Engineer: The target is a lipoprotein SmpA/OmlA domain-containing protein from Aquitalea: MKILLPALAGLLLSSLLQADPLPFEQFMHLHRDMSASELQQIAGKPDYVRKDPSGNGDTELYWLGDIDLPYTTVITLHQGQISQIQRSKRL

The starting nanobody, numbered sequentially, is: QVQLVESGGGLVQPGGSLRLSCAASRSKRIPLEMGWYRQAPGKERESVASHFIIEPPEYADSVKGRFTISRDNAKNTVYLQMNSLKPEDTAVYYCTTLDPKRDTTSWGQGTQVTVSS

Structure prediction before any mutation:
């Protein structure tokens, strides 16, 4: 039981922490005014969601980079549509 | 779980400079937020600098203009450049990251900075 429990916990944590960065080929299809559902079909689930950080009703969606592909992509949704796209290795 | 290892602390004269490094391991993922805290003997930990990835860095008033936080995402490393050091900067400095899945902060073991007059 103890061996199984640590292995399951380790695998679950590892899977949650090691989601792949957004590849360029998926990123290049994103554009302003794209709906949230179409965004999710192309890019999958974000690593992090920050709701209403400025009080403007916007939602920020984050696809984190990693050391192998160090580009983080941040998509801002306004009223359910893409309003801003940011991608940089400096992020 | 991410592991944070600070380095670059030491003994320095007032007016000197040090550069602290914090390497993240056990995760390739670039952290959303990186920060530096410090704790002087007999005092509570205080925030020194923080950086959420899309916003400008923020600094404690006591270090503004002297300290600069920066990142190297390809190395998964964050830095704290400390210039014009003062005896009141003497503390153990801790690197931090936000774990977005758990909404919790991960901490390094700390590195001692001593500024002797």
């Amino acid at each position: 039981m103890k061996i199984l429990l640590p292995a399951l916990a380790g695998l679950l944590l590892s899977s949650l922490l090691q989601a792949d960065p957004l590849p360029f080929e998926q990123f290049m299809h994103l554009h302003r005014d794209m709906s949230a559902s179409e965004l999710q079909q192309i890019a999958g689930k974000p690593d992090y969601v920050r709701k209403d950080p400025s009080g403007n009703g916007d939602t920020e969606l984050y696809w984190l980079g990693d050391i192998d592909l160090p580009y983080t992509t941040v998509i801002t949704l306004h009223q359910g549509q893409i309003s801003q796209i940011q991608r940089s290795k400096r992020l | 779980q991410v592991q944070l290892v600070e380095s670059g602390g030491g003994l320095v004269q007032p007016g000197g400079s040090l550069r602290l490094s914090c390497a993240a391991s056990r995760s390739k993922r670039i952290p959303l937020e990186m920060g530096w805290y410090r704790q002087a003997p007999g005092k509570e930990r205080e925030s020194v600098a923080s950086h959420f990835i899309i916003e400008p860095p923020e600094y404690a008033d006591s270090v503004k203009g002297r300290f600069t936080i920066s990142r190297d995402n390809a190395k998964n490393t964050v830095y704290l450049q400390m210039n014009s050091l003062k005896p009141e900067d003497t503390a153990v400095y801790y690197c931090t990251t936000l774990d977005p899945k758990r909404d919790t902060t991960s901490w390094g073991q700390g590195t001692q900075v001593t500024v002797s007059s």

Analyst: All structures and outcomes here are computed predictions, and real binding may differ.

Engineer: Round one changes binder K to D at position 28 and K to W at 101. K28 meets target D66 and I67 and salt-bridges D68; K101 grazes target L17 and D47. Would this variant be preferred?

Analyst: No, the starting design is predicted to bind better. No reliable pose emerges, but an acid at 28 may repel target D66 and D68.

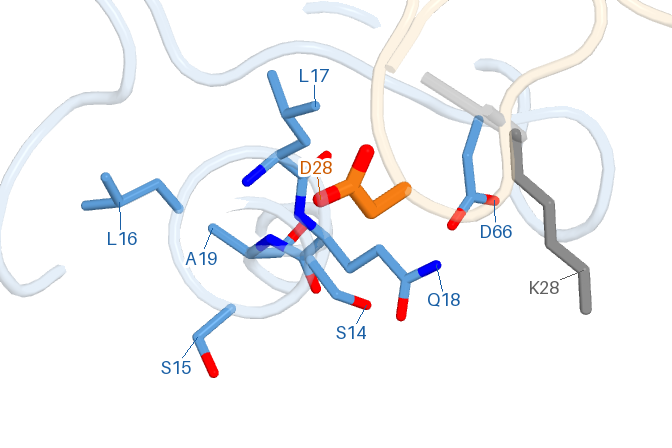
K to D at 28, overlaid on the earlier pose near target A19 and D66, with the old side chain gray, the new orange and target residues blue. Here and below, any dashes link polar atoms that lie close in one sampled model; the text goes by what most predictions agree on, which may be fewer bonds.

Engineer: With S to P at 27 and R to G at 102, where neither original steadily touches the target, is binding tightened or loosened?

Analyst: Loosened, by the look of the prediction, with no dependable pose. Contacts don't explain it; proline and glycine might alter loop shape.

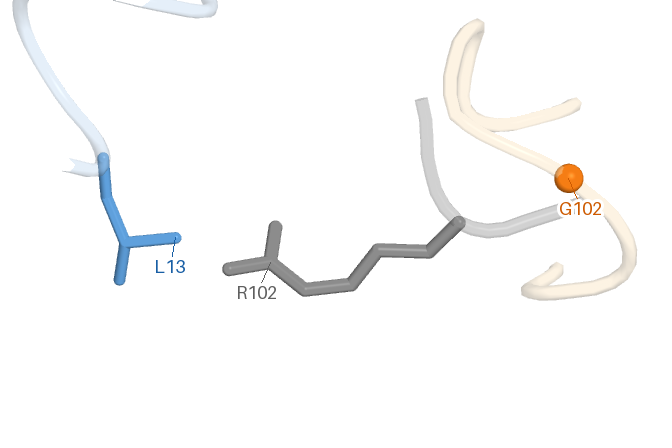
R to G at 102, overlaid on the earlier pose near target L13.

Engineer: Next is I to V at both 30 and 53. I30 lies against target G65, D66 and P70, and I53 against target Y62 and L91. Is affinity enhanced?

Analyst: Yes, predicted affinity is enhanced, and both mutations carry forward. V30 leaves target P70 but keeps a backbone hydrogen bond to G65, and V53 keeps its partners. Framework R71 and N73 now reach target L91 and P70, so smaller side chains may let the framework settle closer.

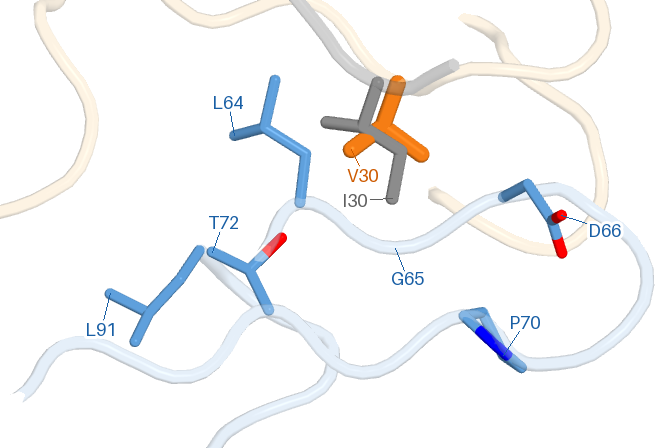
I to V at 30, near target G65, D66 and P70.

Engineer: I54 rests on target V74, and E55 salt-bridges target R50. What's the verdict on I to G at 54 with E to L at 55?

Analyst: Unfavourable, with weaker binding expected. The pose is uncertain, but removing both a hydrophobic contact and a charge pair is a plausible cause.

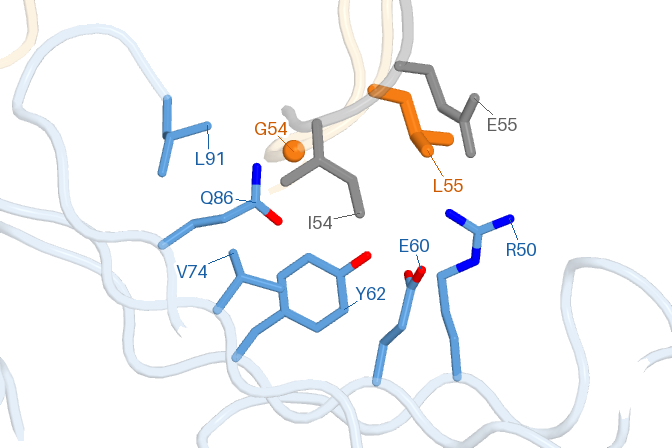
I to G at 54 and E to L at 55, near target R50 and V74.

Engineer: Take R to Q at 29, V to E at 53 and E to Y at 55. R29 bonds to target D47 and nearby backbone, V53 touches target Y62 and L91, and E55 pairs with target R50. Would this beat the best design so far?

Analyst: No, predicted binding is far weaker, without a trustworthy pose. Losing salt bridges and putting an acid against hydrophobic residues could both hurt.

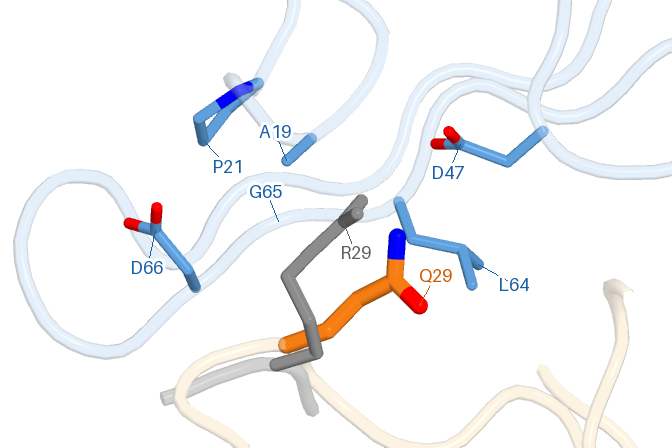
R to Q at 29, near target D47, L64 and G65.

Engineer: Now K to Y at 28, F to W at 52 and I to S at 54. K28 contacts target I67 and D68, F52 target R50 and Y62, and I54 target V74. Tighter or looser?

Analyst: Looser, as modelled. W52 adds target Y48, and both W52 and S54 hydrogen-bond to target Y62. Losing the target's D68 salt bridge and V74 contact probably outweighs those gains.

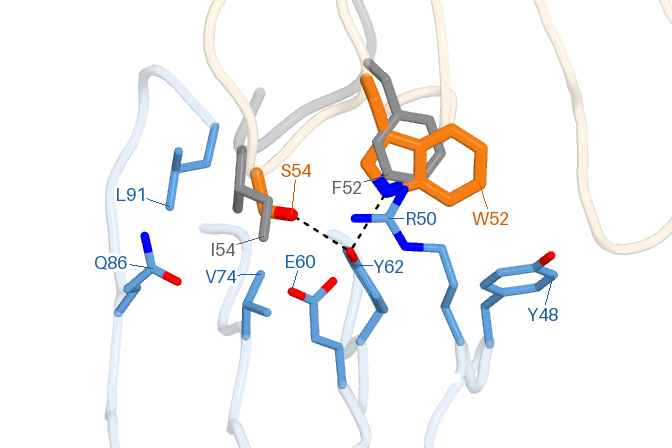
I to S at 54 and F to W at 52, near target Y48, Y62 and V74.

Engineer: Suppose F to W at 52 comes with I to L at 54 and K to R at 101. F52 and I54 have those same contacts, and K101 brushes target A19. Does affinity rise?

Analyst: Yes, computed affinity rises, and all three are kept. W52 spans target Y48, R50 and Y62, hydrogen-bonding to Y62, while L54 and R101 only skim the target. The larger ring probably covers that aromatic patch better, though its effect isn't isolated.

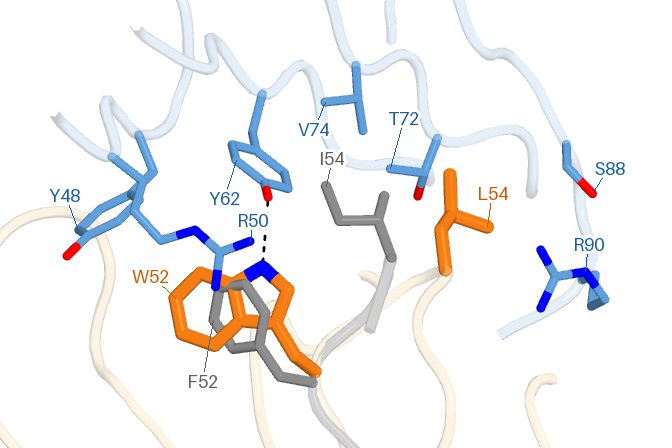
I to L at 54 and F to W at 52, near target Y48, R50, Y62 and V74.

Engineer: What's the verdict on L to V at 54 and P to I at 100? L54 lightly touches the target around V74 and Q86; P100 sits on target Y48.

Analyst: Very unfavourable, with much weaker predicted binding and no settled pose. Proline may hold CDR3 against target Y48, and valine may reach less far than leucine.

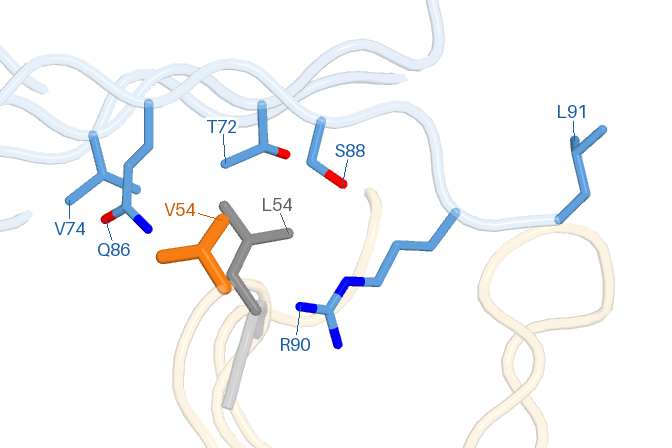
L to V at 54, near target T72, V74 and Q86.

Engineer: Consider K to R at 28, E to S at 55 and T to Y at 105. K28 pairs with target D68, E55 pairs with target R50 but lies near E60, and T105 has no stable contact. Would this be preferred?

Analyst: Yes, it is predicted to bind better and becomes the best design so far. R28 keeps lysine's contacts, S55 makes only glancing ones, and Y105 has no steady partner. L54 gains packing on target T72 and a backbone hydrogen bond to Q86. Relieving repulsion from target E60 may help CDR2 settle.

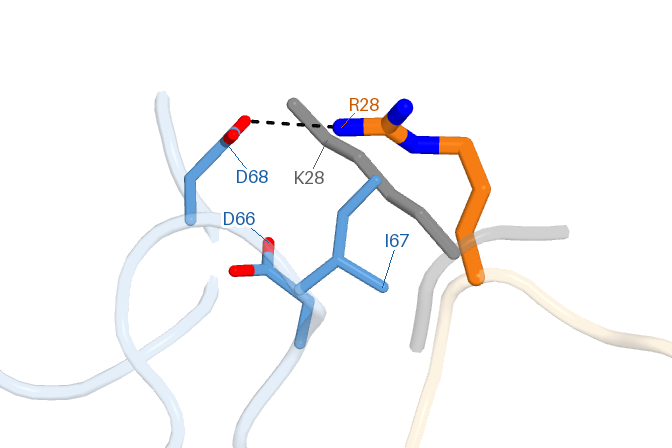
K to R at 28, near target D66, I67 and D68.

Engineer: W52 covers target Y48, R50 and Y62, while R101 has no lasting contact. With W to Q at 52 and R to H at 101, does binding tighten or loosen?

Analyst: It loosens greatly in the prediction, leaving the pose unresolved. Losing the aromatic ring at 52 is the likelier cause.

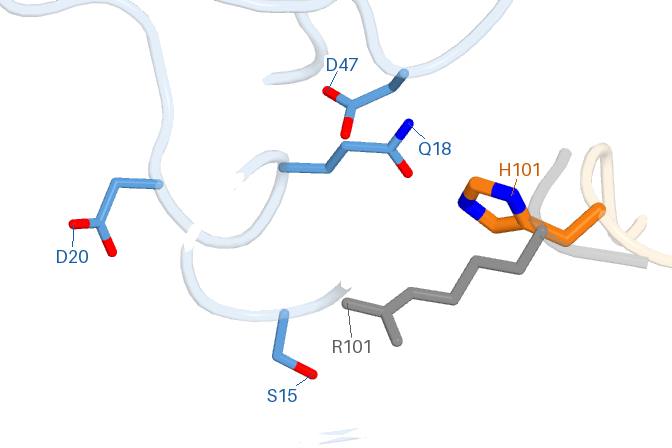
R to H at 101, near target Q18, D20 and D47.

Engineer: This round has S to G at 50, P to S at 56 and L to F at 98. Only L98 steadily touches the target, at Y48. Is affinity enhanced?

Analyst: No, expected affinity is sharply diminished. F98 still meets target Y48, but binder D103 loses its hydrogen bond and packing there. The ring may crowd it out, and the other mutations may make CDR2 floppier.

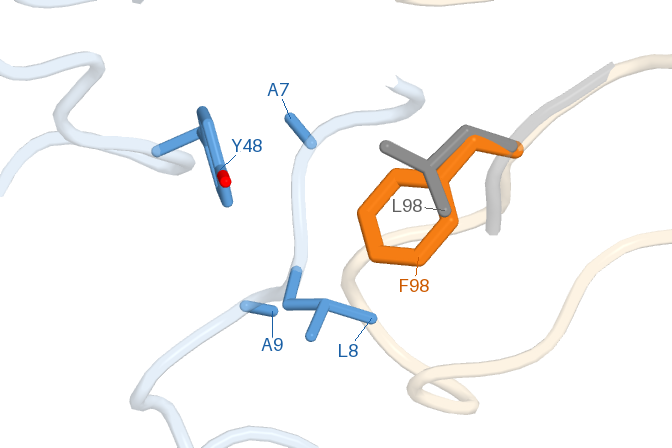
L to F at 98 near target Y48, with the old binder overlaid on the new pose.

Engineer: What's the verdict on reverting R to K at 28, V to I at 30 and W to F at 52? R28 holds target I67 and D68, V30 target G65 and R90, and W52 the aromatic patch.

Analyst: Strongly unfavourable for predicted binding. The restored residues make broadly similar contacts, but binder V53 and L54 lose target T72, and L54 loses its bond to target Q86. Side-chain size here may govern how the neighbours sit.

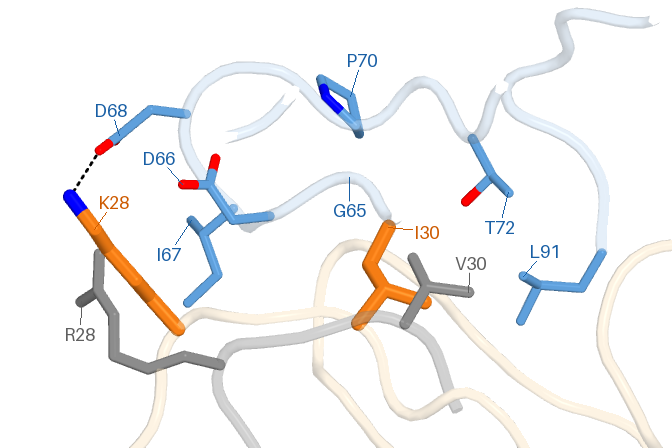
V to I at 30 and R to K at 28, near target G65, I67 and D68.

Engineer: Next come R to L at 28, R to Y at 29 and V to I at 53. The arginines salt-bridge target D68 and D47; V53 touches target Y62 and T72. Would this engage the target better?

Analyst: No, the best design so far is predicted to bind far better. The variant has no convincing placement, plausibly because those target acids lose their positive partners.

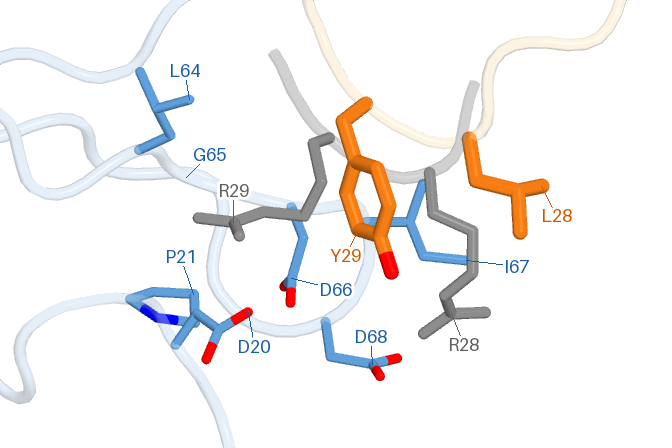
R to Y at 29 and R to L at 28, overlaid on the earlier pose near target L64, I67 and D68.

Engineer: And W to I at 52 with R to K at 101? W52 lies on the aromatic patch, and R101 has no regular partner. Tightened or loosened?

Analyst: Greatly loosened, the prediction suggests, with no clear pose. The change at 101 conserves charge, so isoleucine probably fails to replace the broad, flat ring.

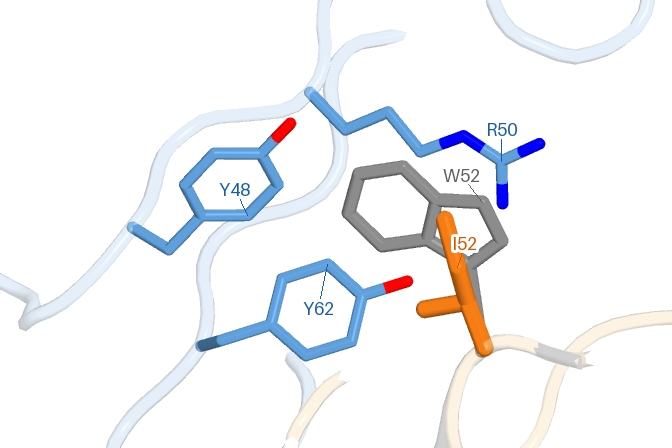
W to I at 52, near target Y48, R50 and Y62.

Engineer: Take L to F at 32, V to I at 53 and D to K at 103. L32 contacts target Y48, Y62 and L64, V53 target Y62 and T72, and D103 hydrogen-bonds to target Y48. Does affinity improve?

Analyst: No, modelled affinity falls steeply. F32 keeps the same partners, but I53 loses target T72, K103 loses the hydrogen bond, and binder R28 and R29 lose their salt bridges. Extra bulk may push CDR1 out of position.

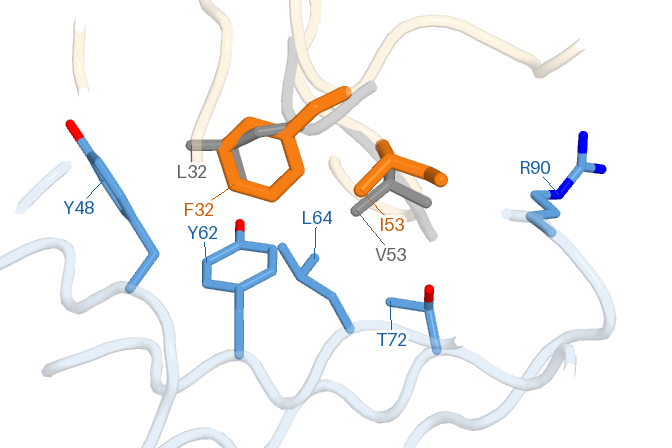
V to I at 53 and L to F at 32, near target Y48, Y62, L64 and T72.

Engineer: What's the verdict on W to I at 52, S to A at 55 and Y to I at 105? W52 covers the aromatic patch, S55 grazes target E60 and Y62, and Y105 has no steady contact.

Analyst: Unfavourable, with far weaker binding expected and no reliable pose. That again points to the missing ring at 52.

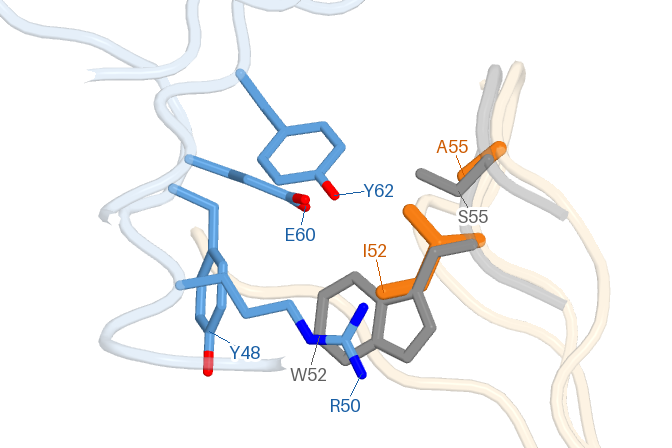
W to I at 52 and S to A at 55, overlaid on the earlier pose near target Y48, R50, E60 and Y62.

Engineer: Now R to Y at 29, L to M at 98 and P to I at 100. R29 grips target D47 and L64; L98 and P100 lean on target Y48. Would this be preferred?

Analyst: No, computed binding is much poorer and the pose is uncertain. Losing arginine's charge or proline's rigidity could explain it.

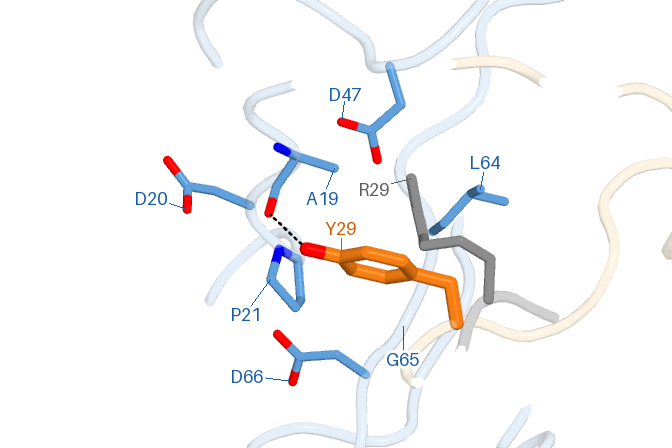
R to Y at 29, near target D47 and L64.

Engineer: Consider R to F at 29, S to R at 55 and P to L at 100. R29 pairs with target D47, S55 skims target E60, and P100 meets target Y48. Tighter or looser?

Analyst: Much looser, as predicted. R55 salt-bridges target E60, L100 touches target Y48 and L64, and F29 moves onto target G65 and D66. But the pose shifts, and CDR1 loses its salt bridges and backbone pairing, which probably matter more.

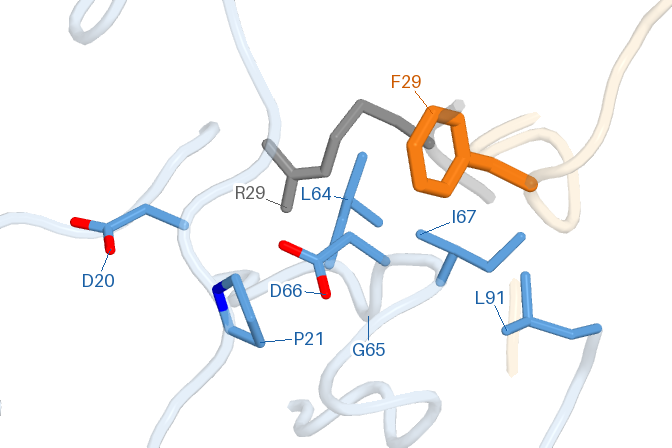
R to F at 29, near target L64, G65 and D66.

Engineer: Which design is best overall?

Analyst: The one from round nine, carrying R28, V30, W52, V53, L54, S55, R101 and Y105. It is predicted to bind far better than the start, with moderate confidence in its interface: QVQLVESGGGLVQPGGSLRLSCAASRSRRVPLEMGWYRQAPGKERESVASHWVLSPPEYADSVKGRFTISRDNAKNTVYLQMNSLKPEDTAVYYCTTLDPRRDTYSWGQGTQVTVSS

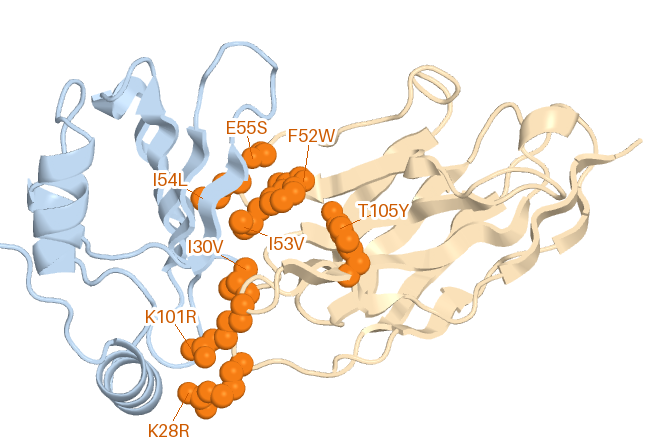
The final complex, with the target pale blue, the binder pale orange and the changed side chains as orange spheres.

Engineer: What does this target want from a binder?

Analyst: In CDR1, the predictions favour positive side chains at 28 and 29, facing target D68 and D47, with the backbones of 28 and a compact V30 bonded to target I67 and G65. They favour tryptophan at 52 and leucine at 32 over target Y48 and Y62, with binder L98, P100 and D103 also gathered around Y48. Modest hydrophobic residues suit 53 and 54, near target T72 and V74, and a small neutral residue suits 55, beside target E60.

The mutations came in groups, so individual roles are inferred. Still, the predictions argue against removing the CDR1 charges, the ring at 52 or the loop prolines, and against extra bulk at 32, 53 or 98. New contacts are unlikely to pay if they cost CDR1 its hold on the target.